The starting design is a nanobody modelled against a helix-turn-helix protein from Dinghuibacter. It lies along a helix near the target's N-terminus, making contact through all three CDR loops and part of its framework. None of these binders has been made or tested, and both the structures and the effects on binding are predictions.

Target: MEEKDTIWLGKFAAHLAGLMEAKGMSQRRLATLSGISLGKINKVVHAKANLTLTTLRKLAEGLDLPPSKLLDFDAE

Starting design: QVQLVESGGGVVQAGGSLRLSCAASGSTFRAVWMAWYRQAPGNVRRLVAAIIGPGGSANYEDSVRGRFTISRDNAENTVSLQMNSLKPEDTAIYYCNVAVYRPRGGGSEDSWGQGTQVTVSS

Residues are numbered sequentially along each chain, not by an antibody scheme. The binder's Trp33, Tyr37 and Leu47 gather around target Ile7, while Asn97 and Asp110 make polar contacts with target Lys11. Farther along the helix, binder Arg30 pairs with target Glu21, and CDR2 reaches across to target Val45, His46 and Ala47. Each variant carries one binder mutation and is compared with the incumbent, the best design so far.

The first mutation, Ile52→Glu, replaces a CDR2 side chain that rests against target Ala47. Predicted binding is greatly reduced. The variant has no reliable pose, so its contacts cannot be read, but a charge may be costly where a hydrocarbon side chain was partly sheltered from water.

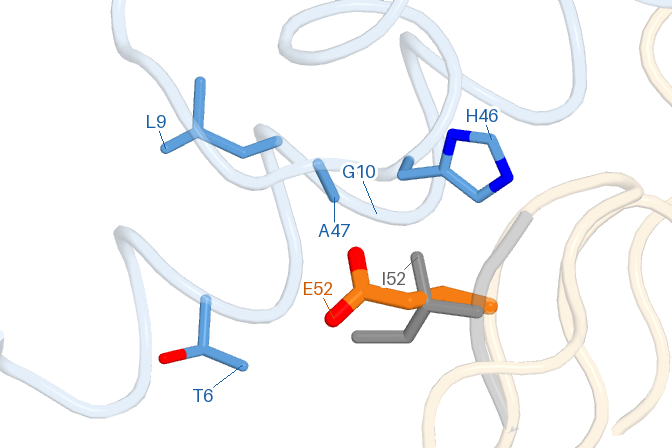
Ile52→Glu is overlaid on the starting pose near target Gly10, His46 and Ala47, with the old side chain gray, the new one orange and target residues blue. Each close-up shows one of several predicted models, with close polar atoms joined by dashes; the discussion ignores those that don't recur across predictions.

Trp33→Tyr alters the CDR1 ring that covers target Ile7, Gly10 and Lys11. This variant comes out behind in the prediction. Tyrosine keeps Gly10 and Lys11 but loses Ile7, and the CDR2 contacts rearrange. A glycine leaves an open patch on a helix, and the broader indole probably spans that patch and the neighboring isoleucine better.

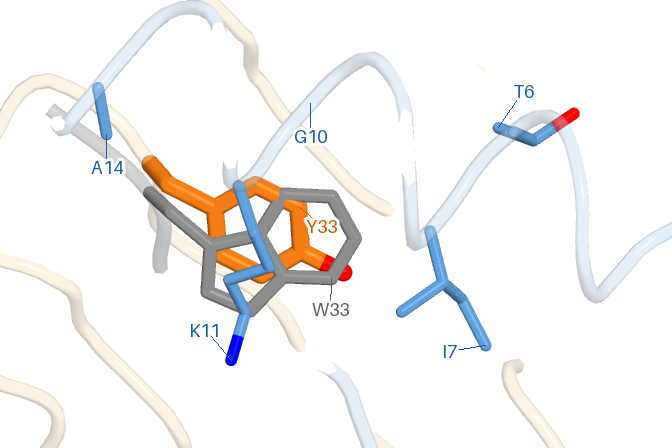
Trp33→Tyr is shown with target Ile7, Gly10 and Lys11.

Ile52→Gln puts a neutral amide in place of the isoleucine touching target Ala47. The modelled interface deteriorates. Glutamine meets target Gly10 instead, and binder Pro54 and Gly55 lose their contacts with target His46. Even without a charge, a polar side chain seems to support this loop less well.

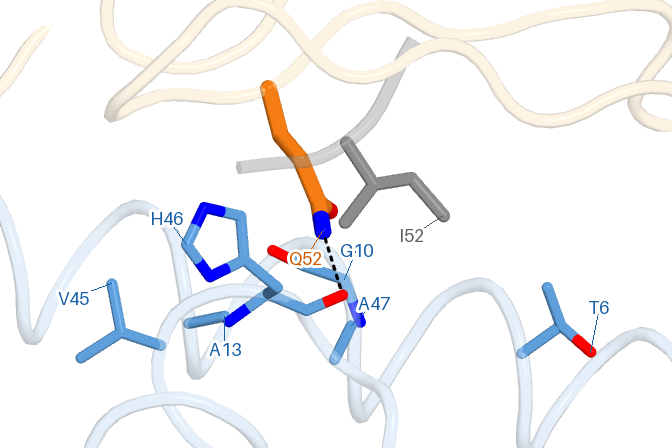
Ile52→Gln is shown among target Gly10, His46 and Ala47.

Next door, Gly53→Met adds a side chain to a CDR2 residue that only grazes target Val45 and His46. The variant is predicted to bind more weakly. Methionine brushes target Ala14 and Ala17, while the backbone hydrogen bond from binder Gly55 to His46 disappears. The added bulk may displace the loop for little return.

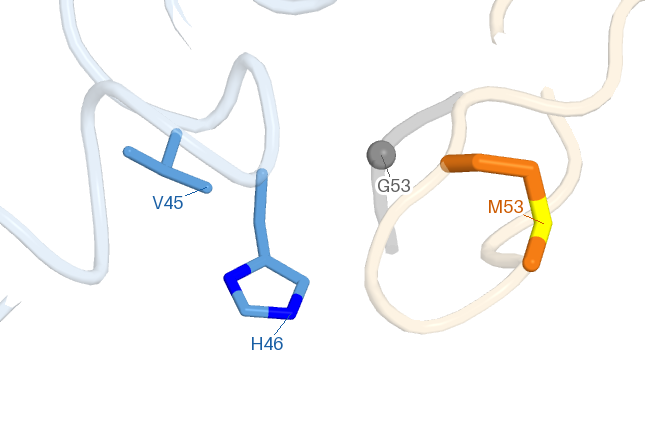
Gly53→Met is shown beside target Val45 and His46.

In CDR3, Val100→Ser changes a residue with no consistent contact with the target. Predicted binding is improved. Serine makes no lasting contact either, so the interface offers no explanation, although an effect on the loop's shape or solvation is possible. Ser100 is carried forward in the new incumbent.

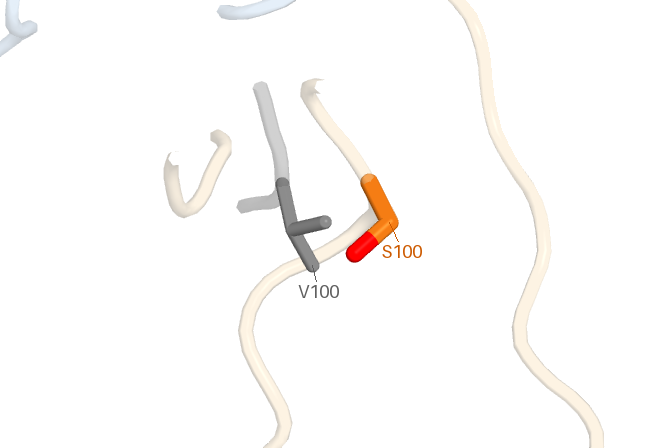
Val100→Ser is shown, with no target residue near enough to draw.

Asp110→Glu lengthens the CDR3 acid that forms a salt bridge with target Lys11 and lies against the like-charged target Asp74. The mutation is expected to hurt. Glutamate keeps the salt bridge and leaves Asp74, but binder Ser108 no longer nestles against target His15. The shorter acid may hold the lysine with less disturbance to its own loop.

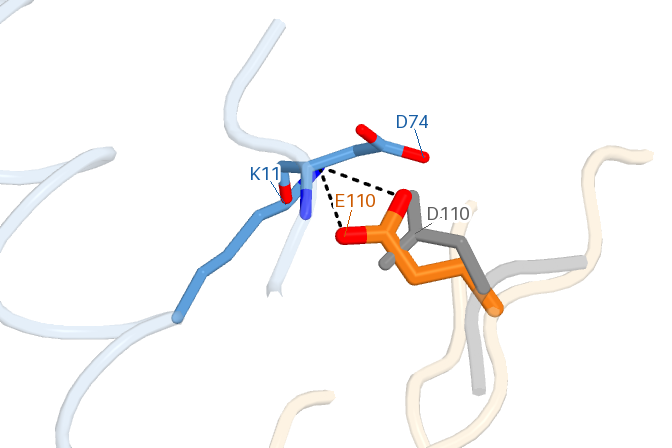
Asp110→Glu is shown with target Lys11 and Asp74.

Val32→Asn makes a polar residue of the CDR1 valine that sits on target Ala14. The modelled interface improves. Asparagine touches both Ala14 and Ala17, binder Ser108 leaves Ala14, and binder Asp110 is no longer so near target Asp74. A compact, flat amide may fit this shallow surface better than a branched valine. Asn32 joins Ser100 in the incumbent.

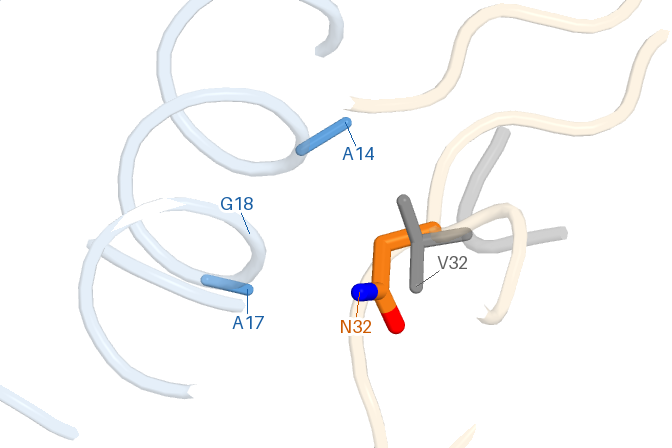
Val32→Asn is shown facing target Ala14, Ala17 and Gly18.

Gly53→Pro stiffens CDR2 at the glycine that skims target Val45 and His46. The variant falls far behind in the prediction. Proline contacts target Ala14, and binder Asn32 trades its Ala17 contact for a hydrogen bond to the Ala14 backbone. These small shifts hardly explain so large a loss, and the ring may forbid a backbone shape that glycine allows.

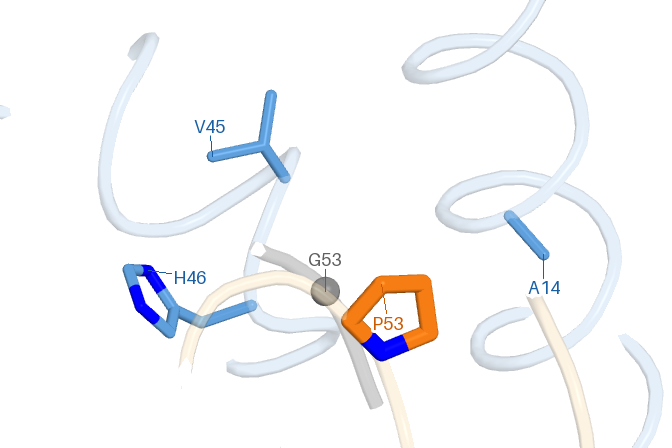
Gly53→Pro is shown with target Ala14, Val45 and His46.

Gly55→Asp changes the CDR2 residue whose backbone hydrogen-bonds to target His46. This variant is predicted to bind more tightly. Aspartate lies against the histidine in place of that bond, and an acid is a plausible partner for a polar ring that can carry positive charge. The gain comes even though binder Asn32 loses target Ala17, Ile52 slips from target Ala47, and Asp110 again approaches target Asp74. The incumbent now includes Asp55.

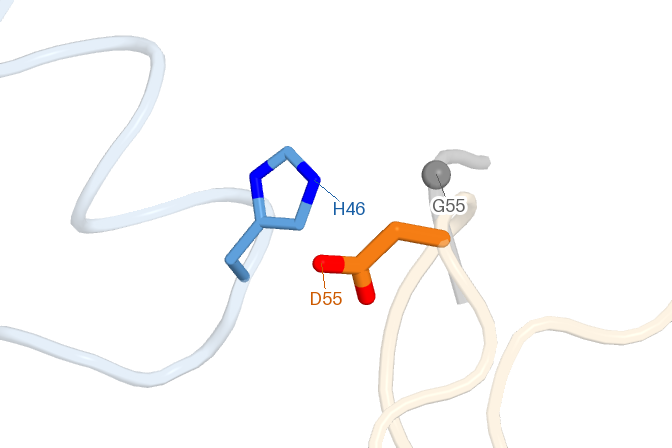
Gly55→Asp is shown next to target His46.

Tyr101→Gly removes the CDR3 ring lying across target Ala17, Gly18 and Glu21. The modelled interface deteriorates sharply. Glycine has only faint contact with the helix, binder Gly107 loses its backbone hydrogen bond to target Gly18, and binder Ser108 lets go of target His15. Small gains in the other loops do not compensate, suggesting that the ring both covers the helix and steadies CDR3.

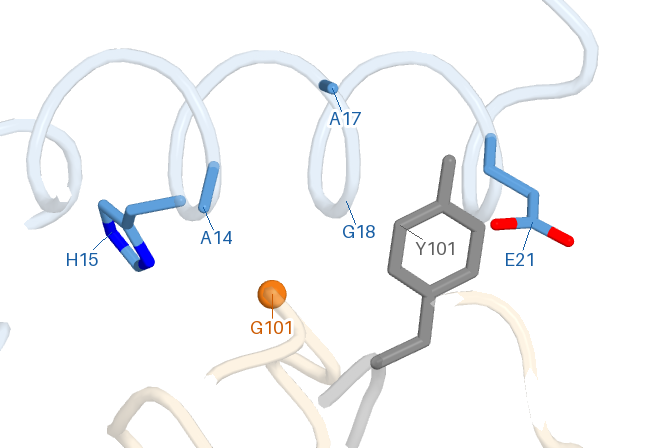
Tyr101→Gly is shown with target His15, Ala17, Gly18 and Glu21.

Pro54→Phe swaps the CDR2 proline that leans on target Val45 and His46 for an aromatic residue. Predicted binding is reduced. Despite its size, phenylalanine finds no persistent contact, and binder Tyr101 loses target Ala17. Proline probably supplies both a close fit and a useful bend in the loop.

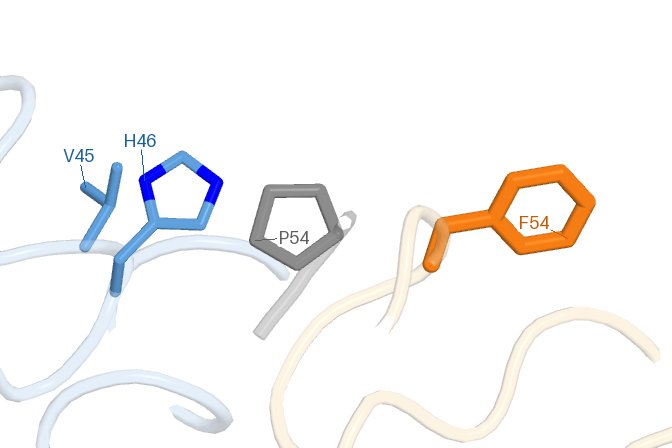
Pro54→Phe is shown beside target Val45 and His46.

Gly53→Ile places a branched side chain on the glycine, which in this incumbent just reaches target Val45. The mutation is expected to hurt. Isoleucine does no more than graze the same valine, while binder Asn59 gains target Thr6 and Tyr101 loses target Ala17. Together with methionine and proline, this suggests that the position needs glycine's small size or backbone freedom.

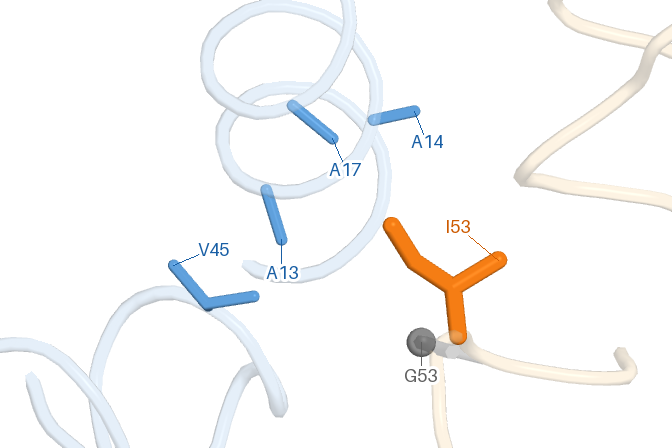
Gly53→Ile is shown near target Ala14, Ala17 and Val45.

Ala31→Ser adds a hydroxyl to a CDR1 residue that stays clear of the target. The variant comes out behind in the prediction. Serine also stays clear, yet binder Arg46 loses its salt bridge to target Glu3, and Tyr101 shifts from target Ala17 and Glu21 to His15, Leu19 and Ala22. The effect appears indirect, and the contacts do not reveal how it arises.

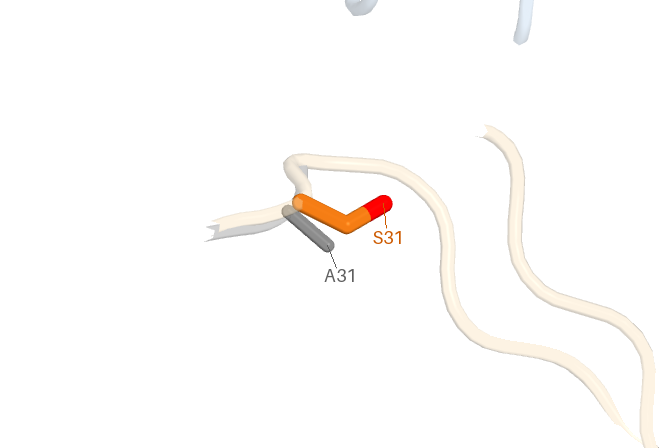
Ala31→Ser is shown without target residues, as none lies close by.

Tyr101→Glu substitutes an acid for the ring over target Ala17, Gly18 and Glu21. Weaker binding is predicted. Glutamate touches Gly18 and hydrogen-bonds to target His15, and other hydrogen bonds form elsewhere, but the one between binder Gly107 and Gly18 is lost, as it was with glycine at position 101. New polar contacts apparently cannot replace the ring's broad coverage.

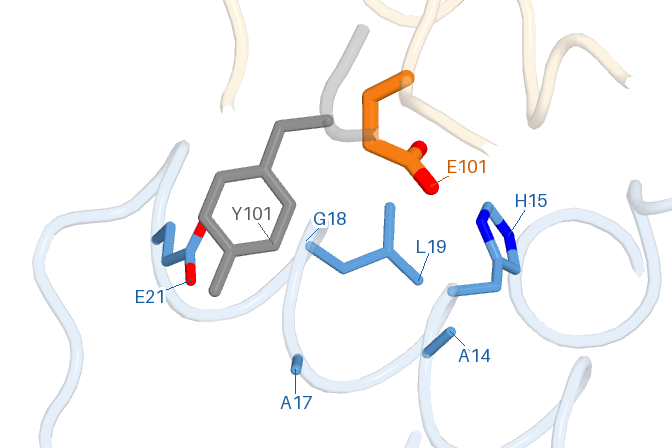
Tyr101→Glu is shown with target His15, Gly18 and Glu21.

Asn32→Lys puts a long, positive side chain where asparagine rests on target Ala14. Predicted binding drops steeply. Lysine touches Ala14 and Ala17 but forms no salt bridge with nearby target Glu21. CDR2 gains contacts, whereas binder Tyr101 loses Ala17 and Glu21, and Arg46 loses its salt bridge to target Glu3. Asparagine also reached Ala17 at first, so that contact alone is no benefit; lysine's length and unpaired charge are the likelier problem.

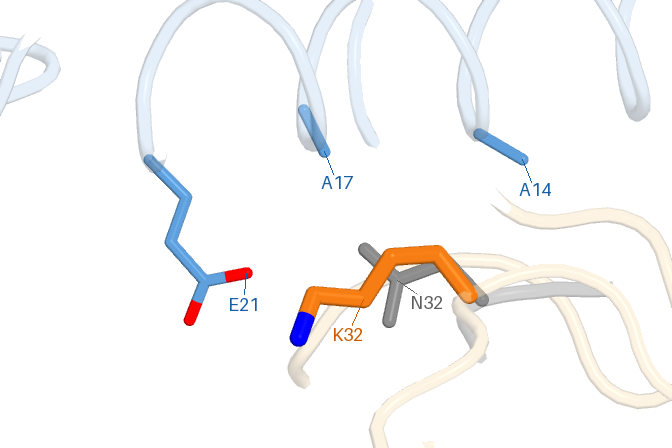
Asn32→Lys is shown with target Ala14, Ala17 and Glu21.

Ile52→Phe enlarges a side chain that now only brushes target Thr6, Gly10, His46 and Ala47. The modelled interface deteriorates. The ring settles against His46 and Ala47, but the salt bridge between binder Arg46 and target Glu3 is lost. Since glutamate and glutamine also fall short, the site seems to favor isoleucine's shape as well as its nonpolar character.

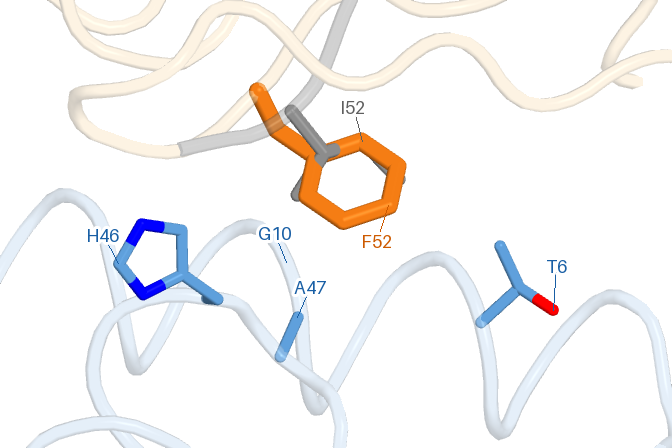
Ile52→Phe is shown among target Thr6, Gly10, His46 and Ala47.

Ala99→Met extends a CDR3 residue that has only slight contact with target Ala14. The variant is predicted to bind more weakly. Methionine reaches target Lys11, Ala14, His15 and Phe73, but binder Tyr101 is drawn from Ala17 and Glu21 toward His15, and Arg46 no longer rests against target Glu3. Filling this space may shift the binder enough to cost more than it gains.

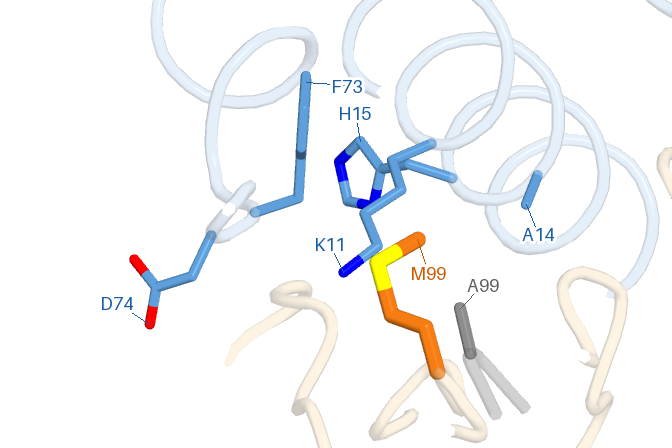
Ala99→Met is shown with target Lys11, Ala14, His15 and Phe73.

The best design overall combines Val100→Ser, Val32→Asn and Gly55→Asp. It comes out far ahead of the start in the prediction, and its interface is modelled with confidence.

Final design: QVQLVESGGGVVQAGGSLRLSCAASGSTFRANWMAWYRQAPGNVRRLVAAIIGPDGSANYEDSVRGRFTISRDNAENTVSLQMNSLKPEDTAIYYCNVASYRPRGGGSEDSWGQGTQVTVSS

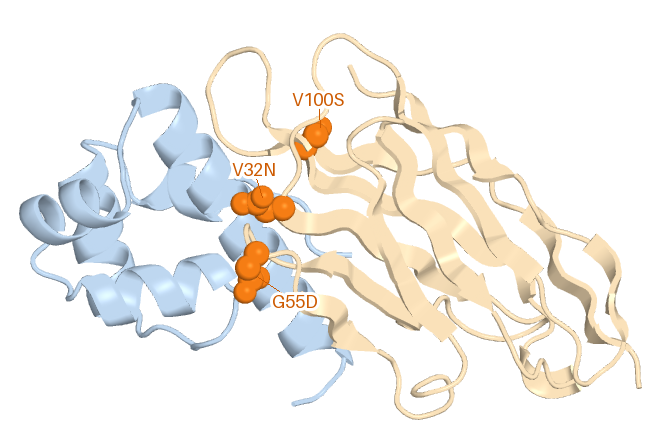
The whole final complex is shown with the target pale blue, the binder pale orange and the side chains of Asn32, Asp55 and Ser100 as orange spheres.

For this target, the predictions favor broad aromatic side chains over the glycines of its helix: binder Trp33 across target Ile7, Gly10 and Lys11, and binder Tyr101 across target Ala17, Gly18 and Glu21. Between them, near target Ala14, they favor compact residues, Asn32 and Ala99. Beside target Val45 and His46, the preferred CDR2 has an aliphatic Ile52, a flexible Gly53, a close-fitting Pro54 and an acidic Asp55. Away from direct contact, Ala31 and Ser100 are preferred for reasons that remain unclear.

Polar contacts complete the modelled interface, with the short acid Asp110 favored opposite target Lys11. Binder Asn97 also hydrogen-bonds to Lys11, Gly107 to target Gly18 and Ser108 to target His15, while binder Arg30, Arg45, Arg46 and Arg102 pair with target Glu21, Glu76, Glu3 and Asp72, respectively. Those partners, like binder Tyr37 and Leu47 around target Ile7, are never mutated, so their individual worth is unknown. The predictions argue against shrinking the rings at binder positions 33 and 101, adding a side chain at 53, placing a polar residue at 52, or adding bulk at 32, 52, 54 or 99, even when the larger residue touches more of the target.